The target was a solute-binding protein family 3/N-terminal domain-containing protein from Shewanella.

Target sequence: MSVSITHAEPFYVDAIEYPPYLIQQQTDRGEAFAKLSQAMTSSGFEVTANFLSSARVHKKLVNQDWCASFVPPFETKKNHKLVPLYDDILELKLHRLVQPSQFTGDKIEGKRIAQLRMMQPAGVIKQFSDNGAKLFNVESIQQGTYLLIKKRVDYVYADLHSITYAANQLGFPLEQIQSSTTVFRRFPIGVWINTSCPLSQKILNHLDSKGFKAL

Starting nanobody sequence: EVQLVESGGGLVQPGGSLRLSCAASGFIIEDYNMAWFRQAPGKEREGVSGIQVFNGRTYYADSVKGRFTISSDNAKNTVYLQMNSLRPEDTAVYYCARGGGGLSSRLDPDDIDYWGKGTLVTVSS

Computed backbone of the complex, before any changes:
């Protein structure tokens, strides 16, 4: 027993339900958390996912009340560093139940769009509401996909990997879901570090030593 | 119009049980996360229990875990809170609540977009 050798420093990372990347009730907490946790092995930190509602995480981001987050800050500031955990880039699209016509994603007026809840719509979400879409707030892409299947919404705003995972979990044929040709957002999958927080530089240095370099 | 109507409150002795009901109208509960909150005199409103109705996932405050059970009946559009082994500390007005598109396991009141009017539960000898 070597408990007396070191005290692991807590390292909390804010997260939302976003399968398969982040899953509150799964032992490894999802693929993204598992990858971060593995990268932090032997760091002297004990990594914990702090699962919150999407709206609560966004409130913390706006109020500068956070140290680490899987959810991107609303506006990037000088003291915000992104550490990508994957080589791949997330592409956010609209998804609908299949119809015979092409789905470009540009005709949204009057459409109900399921999207992860924000305290105030911003960026693409604000553009949706400004262009006449009706926002339906959800806590997870699985909830949004359920609503799409039940025809409670017209579109879901998500990446293809998350929609695919959600459709599988709901037993719904993926070939009955159609993704827009328009990509509305692209960003790396990773963890954001607020360098105003104590220990942030130690965390960044450790991740860099494991090949996860901040951008 | 969204409405949440609680019922089932009353006076009960310590150790007793009550079943609260929340009849919802103006929306389908299966599409939302639903919760119970409570407010004791002189205290802040606190989360008691929550349910993600579409998948049945439930959450409980530590103070009630093992004693209270949240459930739903989608056909009746109703959420229930079965309260067992009641204590004087459970005395409060109990509110049914609808999550505004999410409800984390923290049962945060900032996640609520509609509140019921409440039903009083009194636990005393």
């Amino acid at each position: 027993m070597s408990v007396s050798i070191t005290h692991a420093e807590p390292f909390y990372v804010d997260a939302i339900e976003y399968p398969p990347y982040l899953i509150q009730q799964q032992t490894d907490r999802g693929e993204a958390f598992a990858k971060l946790s593995q990268a932090m092995t032997s760091s002297g930190f004990e990594v914990t996912a702090n699962f919150l509602s999407s709206a609560r995480v966004h409130k913390k981001l706006v109020n500068q009340d956070w140290c680490a987050s899987f959810v991107p800050p609303f506006e990037t500031k000088k003291n915000h560093k992104l550490v990508p955990l994957y080589d791949d880039i997330l592409e956010l699209k609209l998804h609908r139940l299949v119809q015979p016509s092409q789905f470009t994603g540009d005709k949204i007026e009057g459409k109900r769009i399921a999207q992860l809840r924000m305290m105030q719509p911003a960026g693409v979400i604000k553009q949706f509401s400004d262009n006449g879409a009706k926002l339906f707030n959800v806590e997870s892409i699985q909830q949004g996909t359920y609503l799409l299947i039940k025809k409670r919404v017209d579109y879901v705003y998500a990446d293809l990997h998350s929609i695919t995972y959600a459709a599988n979990q709901l037993g719904f044929p993926l070939e009955q879901i159609q993704s827009s040709t328009t990509v509305f957002r692209r960003f790396p999958i990773g963890v954001w570090i607020n360098t105003s927080c104590p220990l942030s530089q130690k965390i960044l240095n450790h991740l860099d030593s494991k090949g996860f370099k901040a951008l | 119009e969204v409405q949440l109507v609680e019922s089932g409150g009353g006076l009960v002795q310590p150790g007793g049980s009550l079943r609260l009901s929340c009849a919802a109208s103006g929306f389908i509960i299966e599409d939302y996360n639903m919760a119970w909150f409570r407010q004791a005199p002189g205290k802040e409103r606190e989360g008691v229990s929550g349910i993600q109705v579409f998948n049945g996932r439930t959450y409980y405050a530590d103070s009630v875990k093992g004693r209270f059970t949240i459930s739903s009946d989608n056909a009746k559009n109703t959420v229930y809170l079965q309260m067992n082994s009641l204590r004087p500390e459970d005395t409060a007005v109990y509110y049914c609540a609808r999550g505004g598109g999410g409800l984390s396991s923290r049962l945060d009141p900032d996640d609520i977009d509609y509140w019921g009017k409440g039903t009083l539960v009194t636990v005393s000898s």

All structures and binding outcomes here were predicted by a model, not measured.

## Mutant 1

With G100D and G101I in CDR3, predicted binding was weaker than for the starting design, which stayed the running best. Both glycines had formed backbone hydrogen bonds, G100 to target N137 and G101 to the backbone of target V138 and E139. The mutant could not be placed reliably, but a branched side chain at 101 may have obstructed this close approach.

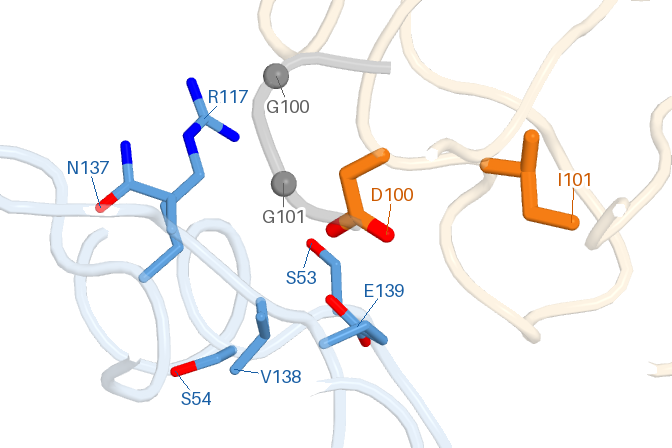
G100D and G101I overlaid on the earlier pose, with old side chains gray, new ones orange and target residues, including N137, V138 and E139, blue. These views use one predicted model apiece and draw its polar contacts as dashes; only those that persist from model to model count as bonds in the text.

## Mutant 2

The mutant carrying D31Q in CDR1 and F54L in CDR2 greatly underperformed the running best in silico. D31 had made a salt bridge with target R152 and rested against L147, while F54 lay on the target helix bearing Q142, Q143 and Y146. The new contacts were uncertain; losing the charge, the aromatic ring or both could explain the drop.

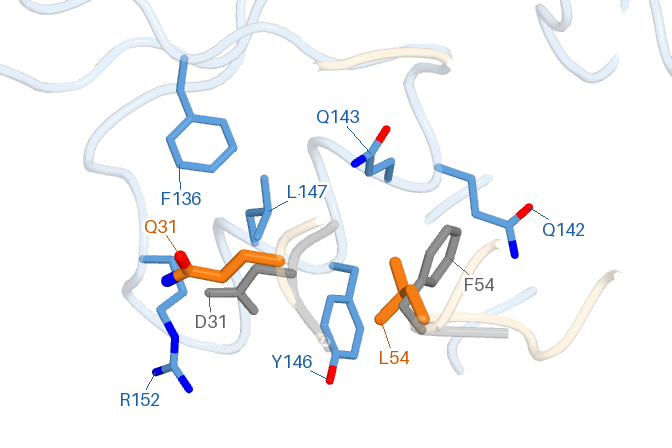
D31Q and F54L overlaid on the earlier pose, near target Q142, Q143, Y146, L147 and R152.

## Mutant 3

F54S, paired with S105A in CDR3, was expected to reduce affinity sharply. No dependable complex emerged. Serine probably covered little of the helix where F54 had lain, and alanine lacked the hydroxyl likely responsible for the hydrogen bond from S105 to target Q24.

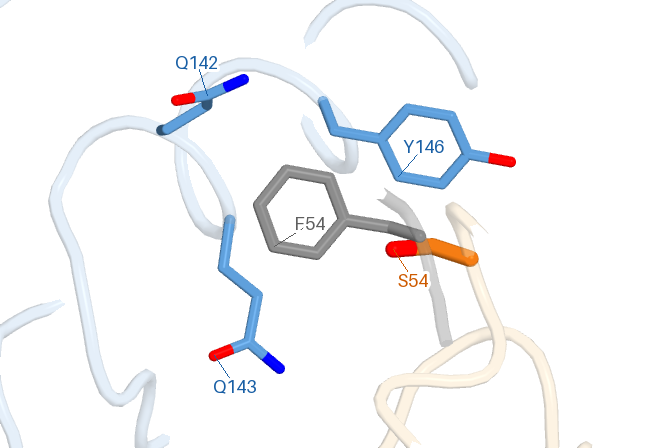
F54S beside target Q142, Q143 and Y146.

## Mutant 4

G100D and R106E, both in CDR3, gave stronger predicted binding, and this mutant became the running best. D100 still hydrogen-bonded to target N137 and now also lay against target R117, gaining a salt bridge and a backbone hydrogen bond. R106 had held a positive charge near target R56; E106 removed that likely repulsion, although it only grazed the arginine's former partners, target N50 and L52. Either mutation could have helped, and the result cast suspicion on G101I in mutant 1.

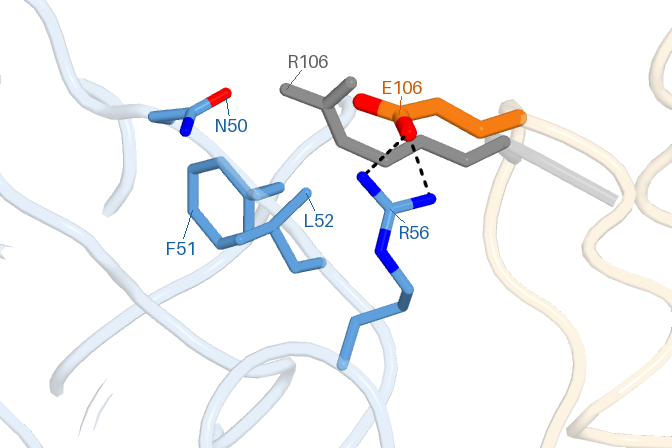
R106E among target N50, F51, L52 and R56.

## Mutant 5

Adding G99N, G101V and S104D to CDR3 made predicted binding far weaker. G99 had lacked a stable target contact, G101 had bonded backbone to backbone with target E139, and S104 had leaned on target L52 and S53. Without a trustworthy pose the cause stayed open, though a branched residue had again replaced G101.

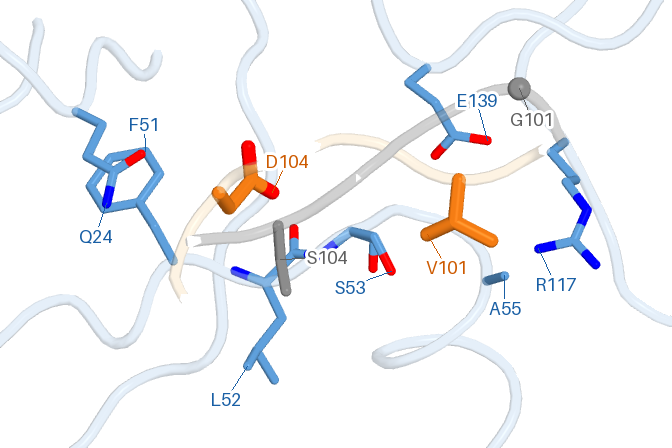
S104D and G101V with target L52, S53 and E139.

## Mutant 6

The combination of D31T, G102L and E106L underperformed the running best in silico by a wide margin, with no reliable placement. G102 and E106 had only brushed the target, so their contacts explained little. Threonine could not reproduce the salt bridge from D31 to target R152, and leucine at 102 may have restricted the shape of CDR3.

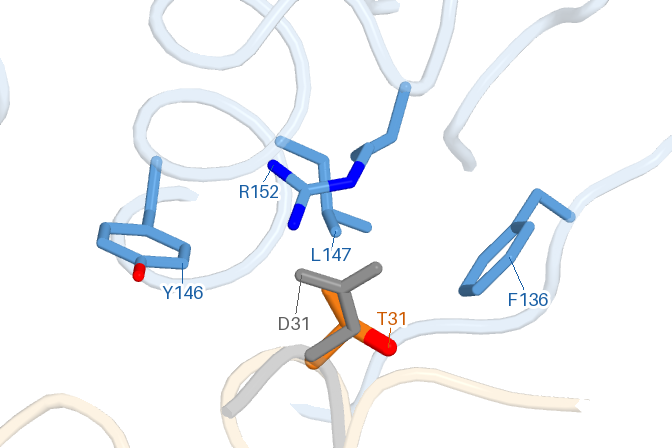
D31T overlaid on the earlier pose, near target F136, Y146, L147 and R152.

## Mutant 7

Three mutations to tyrosine, D31Y, F54Y and D108Y, were expected to reduce affinity greatly. They removed the acids that had paired D31 with target R152 and D108 with target R56, and added a hydroxyl to the ring on the target helix. The bound arrangement was unresolved, and the effect of the conservative F54Y could not be separated from the lost charges.

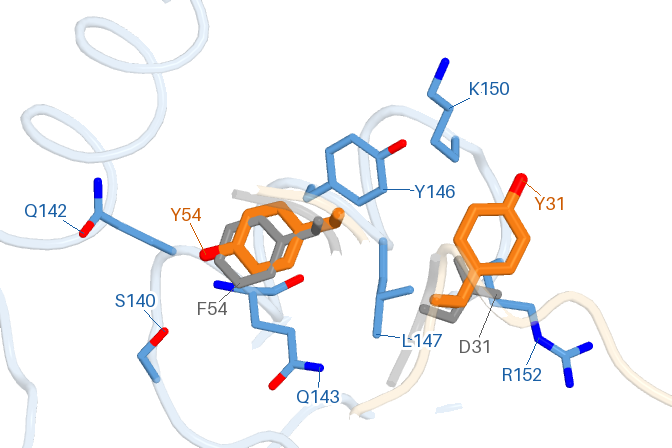
D31Y and F54Y with target Q142, Q143, Y146, L147 and R152.

## Mutant 8

With N33H in CDR1 and D100N and L103V in CDR3, the mutant outperformed the running best in silico and replaced it. H33 settled against target E139, which N33 had scarcely reached. N100 gave up the salt bridge and backbone hydrogen bond to target R117, but stayed against it and kept a hydrogen bond to target N137. V103, like the leucine, only skimmed target E139, and binder S104 lost its contact with target L52. The larger histidine may have offset these losses, but it was not tested alone.

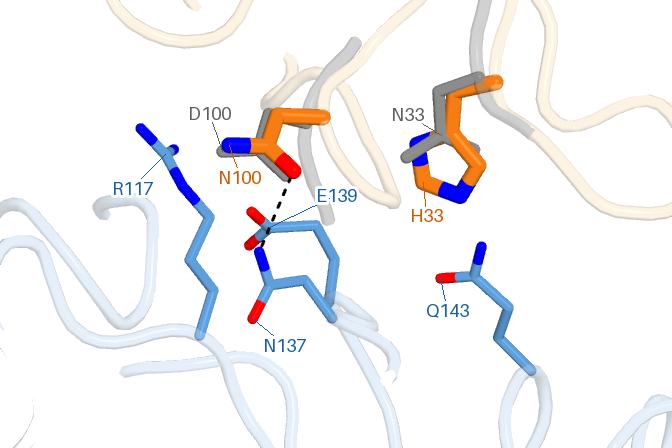
D100N and N33H with target R117, N137, E139 and Q143.

## Mutant 9

Predicted binding was much weaker with F54S and E106V. The model gave no credible complex. E106 had made only glancing contact with target F51, L52 and R56, so losing the F54 ring from the target helix seemed the likelier cause, as in mutant 3, although the missing charge could also have mattered.

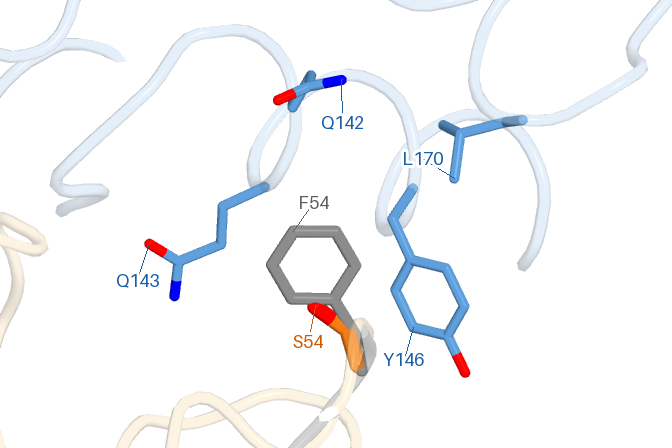
F54S overlaid on the earlier pose, beside target Q142, Q143, Y146 and L170.

## Mutant 10

The N100I and G102R mutant heavily underperformed the running best in silico, and its position on the target was uncertain. Isoleucine had no polar side chain to maintain the hydrogen bond from N100 to target N137. Arginine added bulk and positive charge where G102 had lightly met target E139 and Q143, possibly crowding the loop.

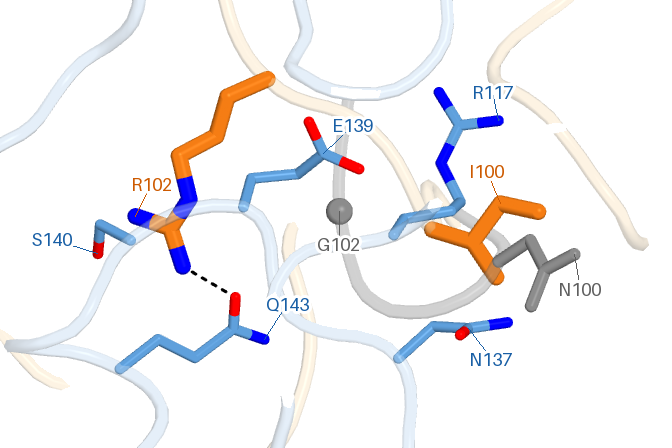
N100I and G102R near target R117, N137, E139 and Q143.

## Mutant 11

Together, G102Y and D111E in CDR3 were expected to reduce affinity severely. D111 had formed a salt bridge with target R117, and glutamate kept the charge but extended its reach. No new contacts could be trusted. As in mutants 6 and 10, a large residue had replaced G102, suggesting that the loop needed glycine's small size or flexibility there.

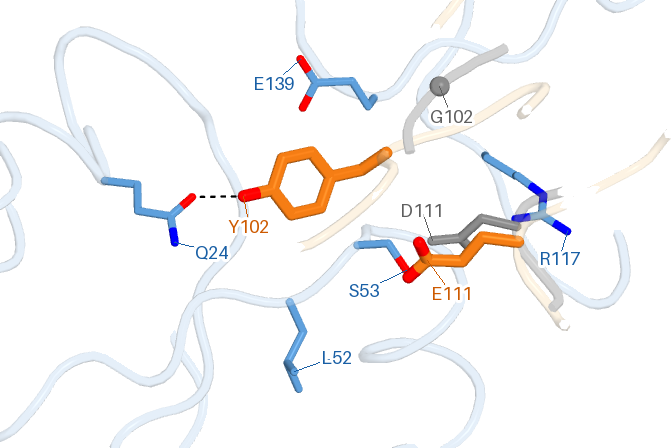
G102Y and D111E with target S53, R117 and E139.

## Mutant 12

N100D and D108N were expected to enhance affinity, and both were carried into the new running best. D100 regained its salt bridge with target R117 while holding the hydrogen bond to target N137. N108 lost the salt bridge to target R56 but lay against that arginine. Nearby, binder S104 gained a hydrogen bond to R56, and binder E106 came to rest on R56 and bonded to the backbone of target S53. The restored charge, this rearranged network or both may have driven the gain.

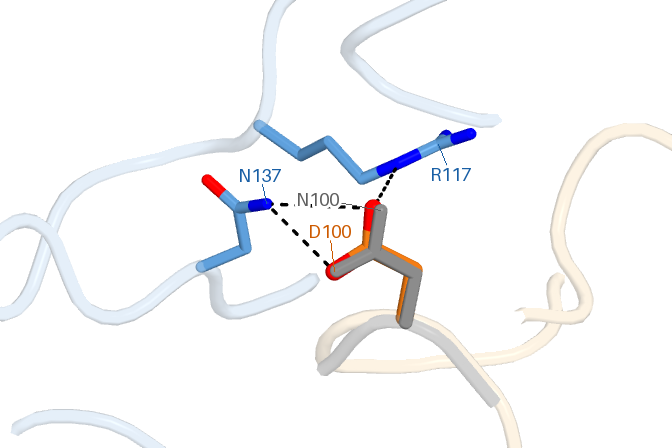
N100D with target R117 and N137.

## Mutant 13

E30W in CDR1 and Y59G in CDR2 left predicted binding far weaker than for the running best, with no convincing pose. E30 had lain against target Y146 and hydrogen-bonded to it, an arrangement tryptophan probably could not match. Y59 had hardly met target Q25, so any cost of removing it may have arisen within the nanobody.

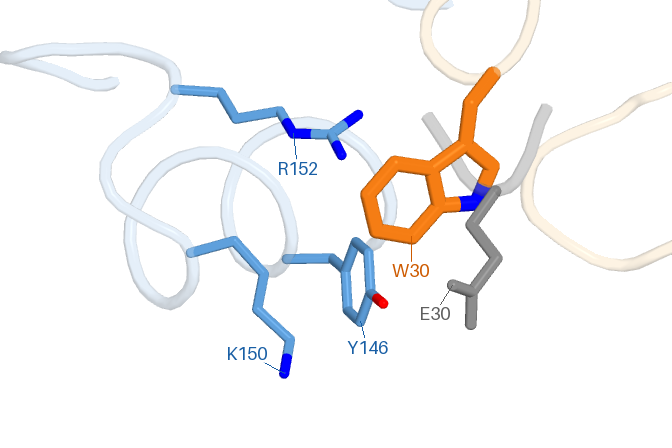
E30W near target Y146, K150 and R152.

## Mutant 14

The H33I and D110A mutant underperformed the running best in silico. I33 still sat against target E139, but A110 made no lasting contact where the D110 backbone had hydrogen-bonded to target R117. Binder S104 regained target L52 but lost its hydrogen bond to target R56. Also gone were the bond from E106 to target S53 and the salt bridge from D111 to R56. The pattern suggested a loosened CDR3, though either mutation could have caused it.

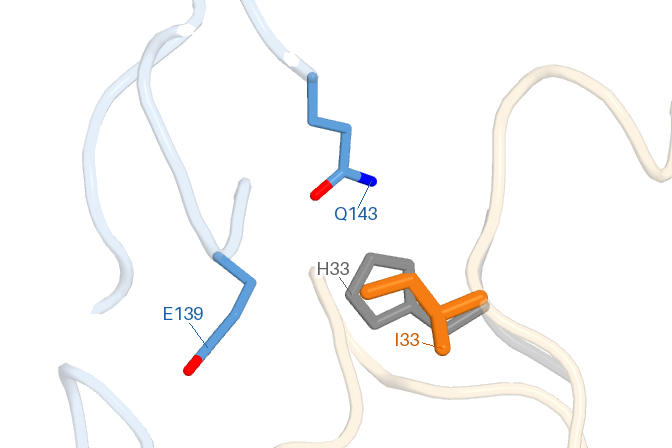
H33I beside target E139 and Q143.

## Mutant 15

With N108R and D111Y, predicted binding was much weaker. N108 had rested on target R56, and D111 had formed salt bridges with both target R56 and R117. The mutant's contacts could not be established, but adding a positive charge and removing an acid probably suited this basic patch poorly.

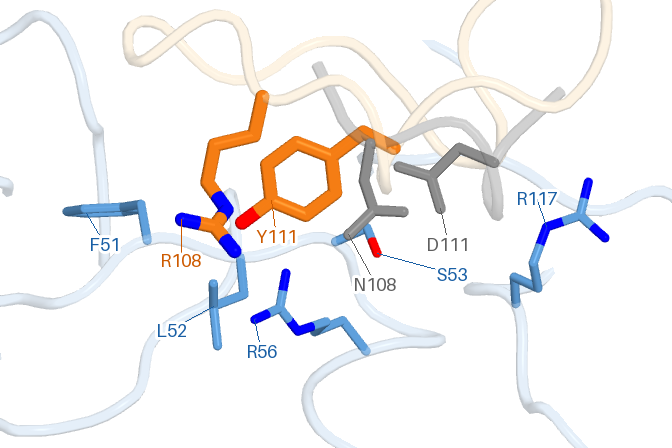
D111Y and N108R near target S53, R56 and R117.

## Final design

Mutant 12 was the best overall, with a confidently modelled interface and far stronger predicted binding than the start. It carried N33H, G100D, L103V, R106E and D108N.

Final nanobody sequence: EVQLVESGGGLVQPGGSLRLSCAASGFIIEDYHMAWFRQAPGKEREGVSGIQVFNGRTYYADSVKGRFTISSDNAKNTVYLQMNSLRPEDTAVYYCARGDGGVSSELNPDDIDYWGKGTLVTVSS

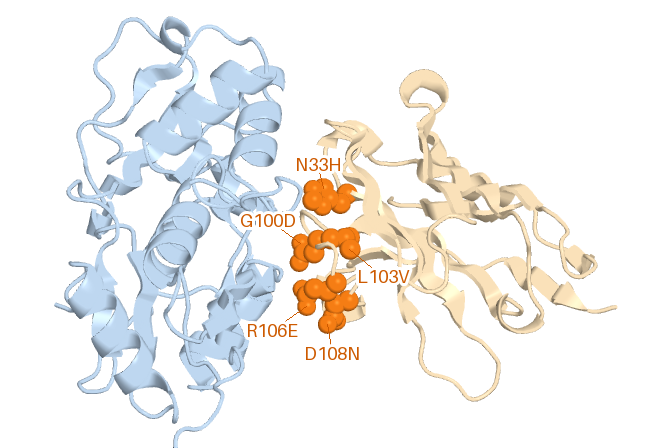
The final complex, with the target pale blue, the binder pale orange and side chains that differ from the start as orange spheres.

The predictions favored an acidic and polar CDR3 facing target R56 and R117. In the final model, binder D100 paired with R117, E106 with R56 and D111 with both, supported by S104, N108 and the D110 backbone. Not every position needed a charge: asparagine appeared in improved mutants at both 100 and 108, and at 100 it preserved the hydrogen bond to target N137.

Around the target helix spanning Q142 to L147, the favored binder kept phenylalanine at 54 for packing, E30 for its hydrogen bond to target Y146 and D31 for its salt bridge to target R152. Histidine at 33 added contact with neighboring target E139.

The predictions disfavored mutants that replaced F54 or D31, put bulky residues at G101 or G102, or placed positive charge near target R56. Because mutations always came in combination, each of these single-position preferences remained an inference.